An arginine on one of the target's helices lay against both a strand and a helix of the starting binder. The target was an antibiotic biosynthesis monooxygenase from Actinomycetota, and the binder was a minibinder of 89 residues. All structures and outcomes here were predicted by computation, and none was measured in an experiment.

Target sequence: MQAAGVTDDSARVVTVFRSRLREDAGANGYYELTAKLDARARAMPGFVDAKTFTAADGERVTVVTFDNAEHQRAWGQDPEHREAQRRGREEFYSEYSISVCEERHRGVFRRG

Starting binder sequence: FRINSYVIQLSYIGDDKKRQTILVGDKILQVIFPKEAFEDTLDAAYKFALENGFSDAFKSLDDFIDALVELFEAVSKKHGGKIKIKVLN

Structure prediction before any mutation:
Amino acid sequence: MQAAGVTDDSARVVTVFRSRLREDAGANGYYELTAKLDARARAMPGFVDAKTFTAADGERVTVVTFDNAEHQRAWGQDPEHREAQRRGREEFYSEYSISVCEERHRGVFRRG
Amino acid sequence: FRINSYVIQLSYIGDDKKRQTILVGDKILQVIFPKEAFEDTLDAAYKFALENGFSDAFKSLDDFIDALVELFEAVSKKHGGKIKIKVLN
């Protein structure tokens, strides 16, 4: 039986940010701010990937992956990222959740 | 003991109060706080999770939750005891 917690500081960390926007989020500058933060995240050490999905019912999901916990922590502590989170709580979101997880397994398929 | 995932949720109760729910393992910590405590409360929870998540600094989940409770009690003291803390199983 493989022990839980075998992952260590070398494990990739996946952040899943789920949200619903306030009706006025776009007017308040949401899309401009998220584009800026996306560019900033991509420049952080250990950045692997980020993608945002919008569900049919309007819920948005952003999945951000960093190559280890240290680098994900640095992104989480980034002053511009934290200010954007504060602004989002006030101006953009009607609800949200942030799930932060160590990656246990990763498989990839591509049809050439 | 190692925490390998956590969830931080924010919900609104009204114009002047918010609720933060932190889920780790099978434990739920709920914190209700007034508007003047927003930044301190939200910032403290996020910093704590970033600094201590995915580590072996705690011997058990109960110890991790106790440390979070102590953190929010300190924030509450700074804000006149106006932050309510509830631990759920």

That arginine was Arg89. Nearby, the binder's first strand paired with the target strand running from Ser94 to Glu102, while its first helix lay across a helical surface carrying the target's Arg73, Gly76, Arg82 and Arg86. Each variant was built on and compared with the parent, meaning the best design up to that point.

The first variant changed the binder's Phe38 to Asn, Asp43 to Gln and Phe54 to Lys. On the helix, Phe38 had grazed the target's Glu90 and Asp43 had formed a salt bridge with its Arg82. Phe54, in the following loop, had rested on the target's Val13, Val100, Cys101 and Glu102. After these replacements, the binder was predicted to bind more loosely. It could not be placed reliably on the target. Putting a charge on a largely nonpolar patch and giving up a salt bridge were both plausible causes.

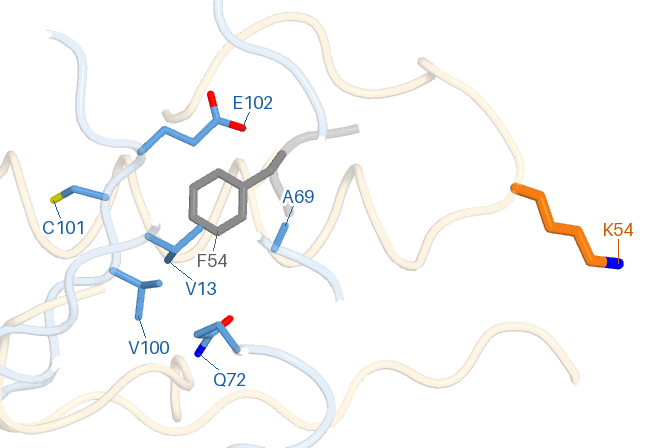
Phe54 to Lys, laid onto the parent's pose, with the old side chain gray, the new one orange and target residues including Val13, Val100 and Cys101 blue. Throughout, dashed lines are the polar contacts of just the one model drawn; the description keeps to bonds found in a majority of the models.

Val7 to Thr altered a binder strand residue that had leaned on the target's Ser99. For this variant, binding was expected to be far stronger than the parent's, and it became the new parent. Threonine kept the packing and added a hydrogen bond to Ser99. It has valine's branched, strand-favoring shape with a hydroxyl in place of a methyl, so it probably satisfied a polar neighbor without disturbing the strand.

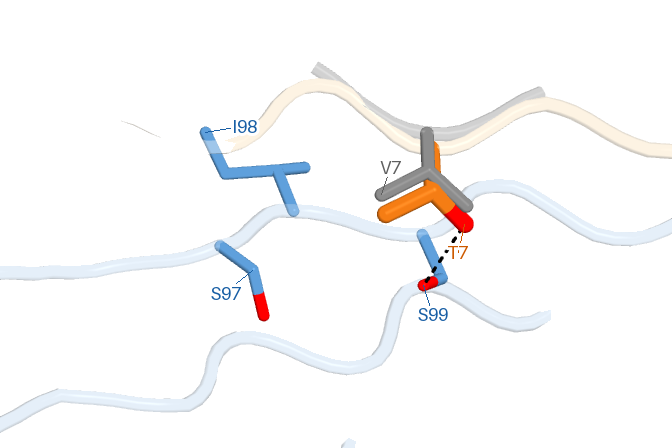
Val7 to Thr, beside the target's Ser97, Ile98 and Ser99.

Tyr6 to His, Tyr12 to Leu and Lys18 to Gly came together. The binder's Tyr6 had met the target's Val100 through backbone pairing and packing, and Tyr12 had touched the target's Ser94 and hydrogen-bonded to the backbone of its Arg89. Lys18, on the binder's second strand, had only brushed Arg89. Swapped into the parent, these replacements severely impaired predicted binding. No dependable pose emerged, though smaller side chains and a flexible glycine may have weakened both the interface and the binder's own sheet.

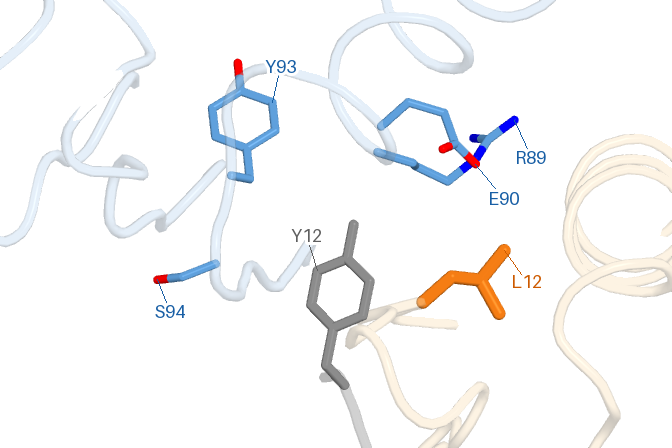
Tyr12 to Leu, overlaid on the parent's pose near the target's Arg89, Tyr93 and Ser94.

Another variant combined Tyr6 to Glu, Asp43 to Thr and Phe54 to Ala. Tyr6 had lain on the target's Val100, Asp43 had paired with its Arg82, and Phe54 had covered the patch around its Val13, Ala69 and Val100. The replacements rendered the modelled binder far less potent at binding. Its position was too uncertain to read contacts from. Stripping aromatic cover from Val100 was a likely cost, but could not be separated from the loss of the aspartate.

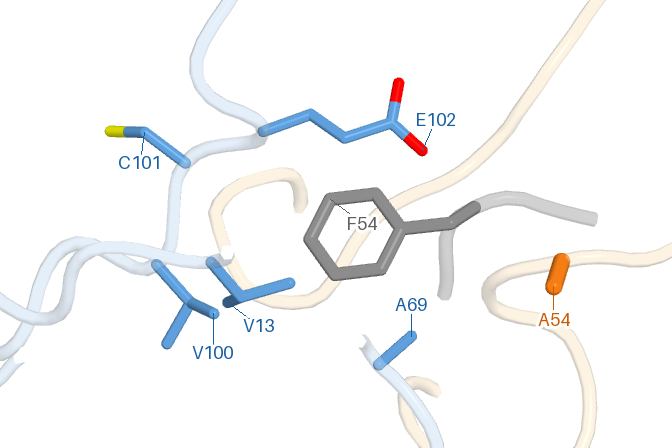
Phe54 to Ala, overlaid on the parent's pose among the target's Val13, Ala69, Val100, Cys101 and Glu102.

Ser5 to Ile changed a binder strand residue that had sat against the target's Cys101. Following this replacement, the complex was computed to be much less stable. There was no trustworthy structure to explain why, but the space beside Cys101 may have been too tight for a larger, branched side chain.

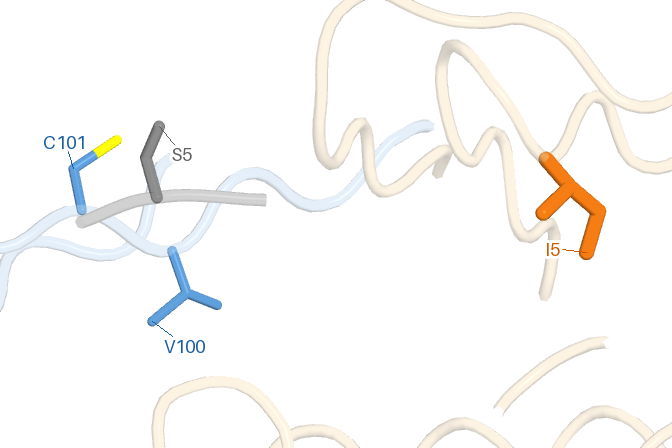
Ser5 to Ile, laid onto the parent's pose by the target's Val100 and Cys101.

Next came Lys18 to Glu, Glu39 to Tyr and Leu50 to His. Lys18 had skimmed the target's Arg89, while on the helix Glu39 had rested on the target's Arg86 and Leu50 on its Arg73 and Gly76. After these replacements, the binder was predicted to bind far more loosely. Glu18 formed a salt bridge with Arg89, and Tyr39 hydrogen-bonded to the target's Glu83 and Arg86. However, His50 no longer reached Gly76, the binder's Leu10 and Leu42 came off Arg89, and its Phe54 left the target's Val13. The new polar contacts apparently did not make up for the lost packing.

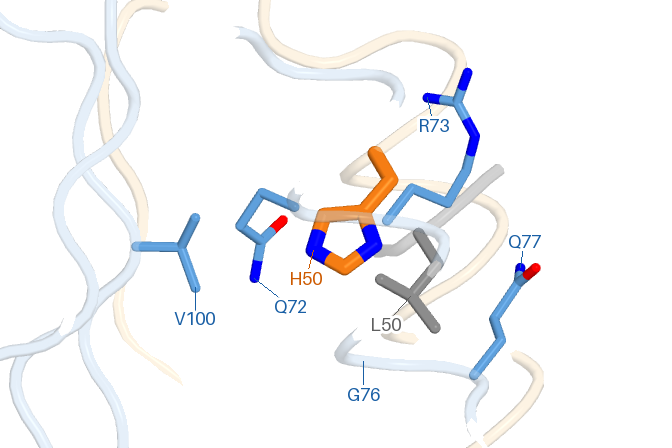
Leu50 to His, with the target's Gln72, Arg73, Gly76 and Gln77.

Asn4 to Glu, Gln9 to Glu and Tyr46 to Phe were tried as a set. Asn4, in the loop before the first strand, had bonded backbone to backbone with the target's Glu102. Gln9 had touched the target's Ser97, and Tyr46 its Ile98. For this variant, binding was expected to be weaker than the parent's. Those contacts all survived, Glu4 added a salt bridge to the target's Arg104, and Phe46 also reached its Tyr96, so the contacts did not explain the result.

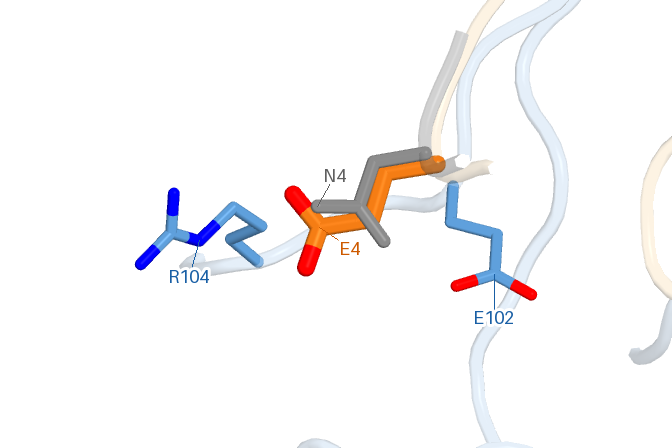
Asn4 to Glu, near the target's Glu102 and Arg104.

A further variant carried Lys18 to Tyr, Glu39 to Gln and Leu42 to Ala. Lys18 had made glancing contact with the target's Arg89, Glu39 had lain against its Arg86, and Leu42 against Arg89. Swapped into the parent, the replacements boosted predicted binding, and all were carried forward. Tyr18 had no lasting target contact, and Ala42 still touched Arg89. Gln39 hydrogen-bonded to the target's Arg89, Glu90 and Arg86 backbone. The binder's Phe38 settled onto Arg89, while its Tyr12 lost the bond to that residue's backbone. A neutral amide plausibly suited this mix of charges better than an acid, although no replacement could be credited alone.

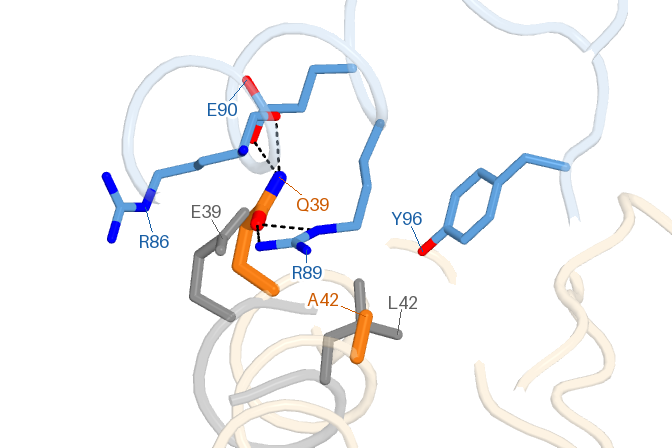
Glu39 to Gln and Leu42 to Ala, with the target's Arg86, Arg89, Glu90 and Tyr96.

Arg2 to Lys changed a binder loop residue that had formed a salt bridge with the target's Glu102. It left the modelled binder about as potent at binding as before, and was not kept. Lysine made the same bridge, suggesting that either positive side chain could serve.

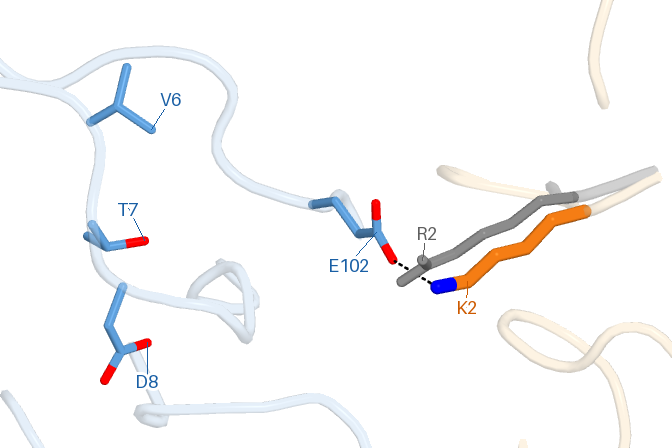
Arg2 to Lys, near the target's Thr7, Asp8 and Glu102.

Gln39 to Asn shortened the binder side chain that had bonded to the target's Arg86, Arg89 and Glu90. Following the replacement, the computed complex was about equally stable, and glutamine stayed. Asn39 retained only the hydrogen bond to Glu90, which implied that glutamine's wider network was not essential.

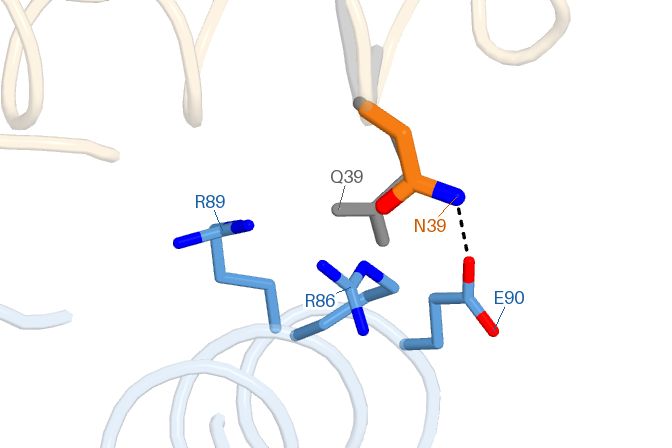
Gln39 to Asn, with the target's Arg86, Arg89 and Glu90.

Leu50 to Phe changed a helix residue that had lain on the target's Gly76 and bonded through its own backbone to the target's Arg73. After this replacement, the binder was predicted to bind more loosely. Phe50 still touched Gly76, but the bond to Arg73 was gone. Farther away, the binder's Gln39 lost its bonds to the target's Arg89 and Glu90, and Ala42 came off Arg89. The bulkier ring may have shifted the whole helix.

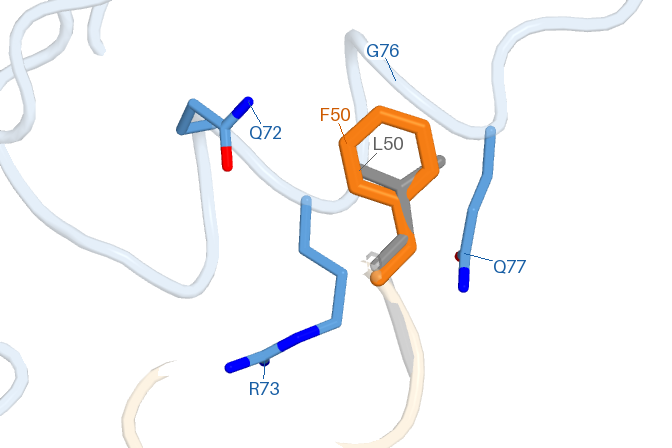
Leu50 to Phe, beside the target's Gln72, Arg73, Gly76 and Gln77.

Arg2 to Phe, Ile8 to Leu and Leu50 to Pro followed. Arg2 had paired with the target's Glu102, Ile8 had bonded backbone to backbone with its Ile98, and Leu50 had met its Arg73 and Gly76. For this variant, binding was expected to be far weaker than the parent's. No reliable arrangement of the complex was found. Proline tends to break helices, which made it a suspect, but the lost charge and the altered strand could also have contributed.

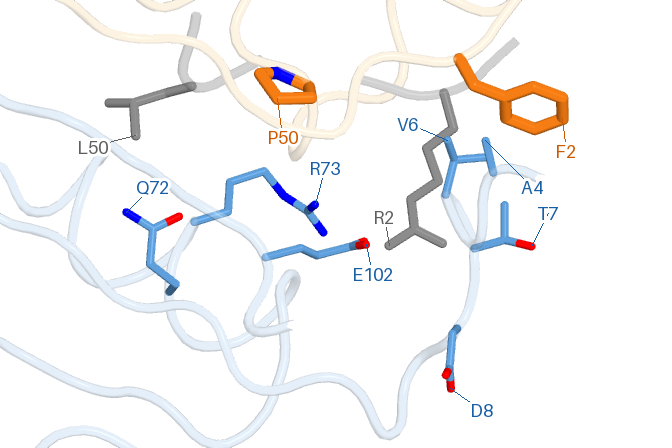
Arg2 to Phe and Leu50 to Pro, overlaid on the parent's pose with the target's Asp8, Gln72, Arg73 and Glu102.

Phe38 to Leu replaced a binder ring that had rested on the target's Arg89 and Glu90. Swapped into the parent, it greatly boosted predicted binding and was carried forward. Leu38 touched only Arg89, and the binder's Tyr12 gained a backbone hydrogen bond with the target's Ser94. The smaller nonpolar side chain may have let this end of the interface settle and extend the strand pairing.

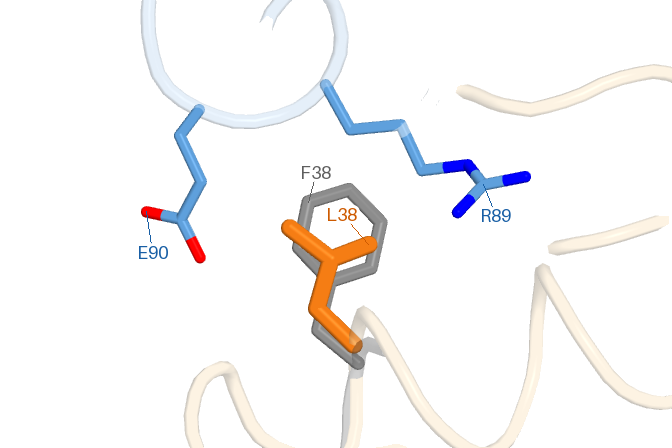
Phe38 to Leu, beside the target's Arg89 and Glu90.

Tyr12 to Gln changed the binder residue whose backbone now paired with the target's Ser94. It rendered the modelled binder neither clearly more nor less potent at binding, so tyrosine stayed. Gln12 kept the backbone bond and added a hydrogen bond to the target's Arg22. In this parent, the backbone seemed to matter more here than the side chain.

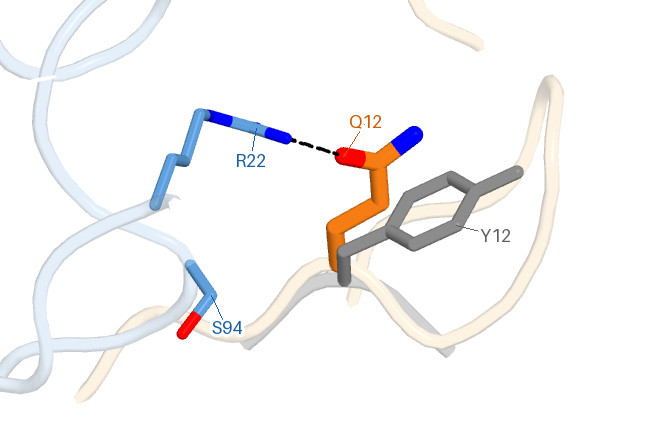
Tyr12 to Gln, with the target's Arg22 and Ser94.

Asn4 to Phe, Tyr6 to Leu and Leu10 to His were combined. The old residues had paired through their backbones with the target's Glu102, Val100 and Tyr96, respectively, and packed against them, with Leu10 also touching Arg89. Following these replacements, the complex was computed to be less stable. Those backbone bonds held, and Phe4 reached the target's Arg104, but Leu6 lost the packing against Val100 and His10 left Arg89. The binder's Tyr12 and Phe54 also parted from the target's Ser94 and Ala69. Strand pairing apparently needed support from side chains.

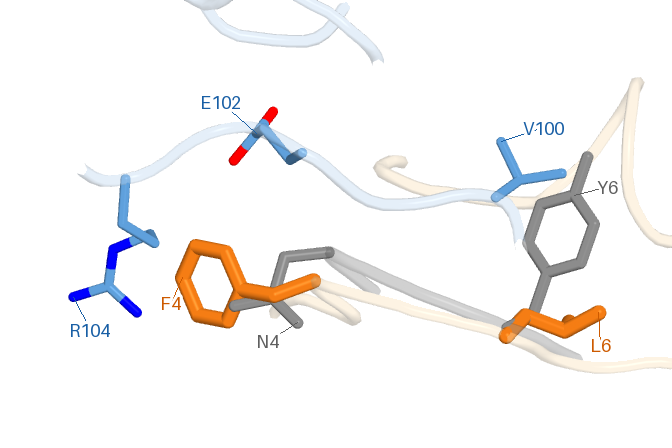
Asn4 to Phe and Tyr6 to Leu, along the target's Val100, Glu102 and Arg104.

Another set comprised Leu10 to Arg, Gln39 to Glu and Leu50 to Gln. Leu10 had contacted the target's Arg89 and Tyr96, Gln39 its Arg86, Arg89 and Glu90, and Leu50 its Arg73 and Gly76. After these replacements, the binder was predicted to bind far more loosely. Arg10 put a positive charge beside Arg89, and Glu39, though bridged to Arg89, put a negative one beside Glu90. Gln50 bonded to the Arg73 backbone but left Gly76. The binder's Tyr46 traded packing against the target's Gln85 and Ile98 for bonds to the backbone of its Gly76 and Gln77. Repulsion and lost packing probably both contributed.

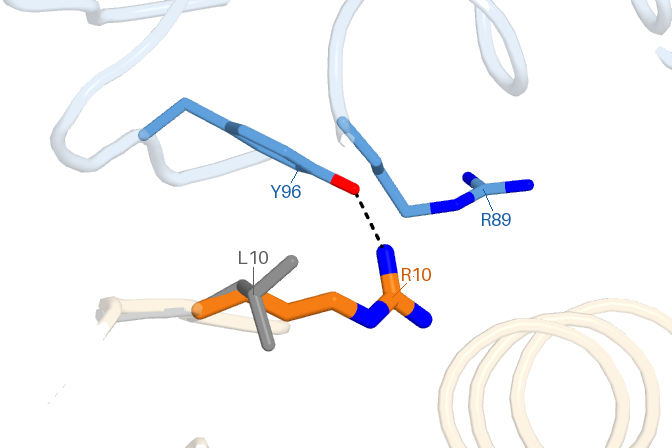
Leu10 to Arg, with the target's Arg89 and Tyr96.

The best design overall carried Val7 to Thr, Lys18 to Tyr, Phe38 to Leu, Glu39 to Gln and Leu42 to Ala. It was predicted to bind far better than the start, and its interface was modelled with confidence.

Final binder sequence: FRINSYTIQLSYIGDDKYRQTILVGDKILQVIFPKEALQDTADAAYKFALENGFSDAFKSLDDFIDALVELFEAVSKKHGGKIKIKVLN

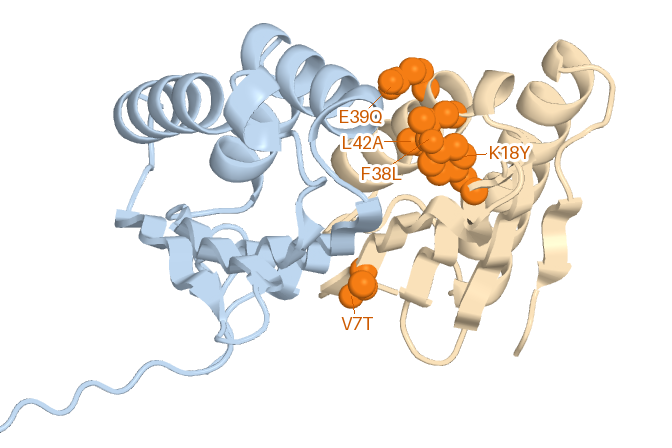
The whole final complex, with the target pale blue, the binder pale orange and the side chains that differ from the start as orange spheres.

The predictions favored a binder strand paired with the target from Ser94 to Glu102. Its clearest preferences were a small serine at position 5, facing the target's Cys101, and a hydrogen-bonding threonine at 7, facing Ser99. On the binder's helix, leucine did better than phenylalanine both at 38, against Arg89, and at 50, against Gly76. Either neutral amide served at 39, arginine or lysine at 2, and tyrosine or glutamine at 12.

Evidence from combined replacements, and so less certain, supported keeping aromatics at binder positions 6 and 54 over the target's Val100, leucine at 10 against Arg89, and aspartate at 43 opposite Arg82. The predictions argued against added bulk at 5 or 50 and, more tentatively, against proline in the helix, like charges beside the target's Arg89 or Glu90, and polar contacts gained at the expense of nonpolar packing.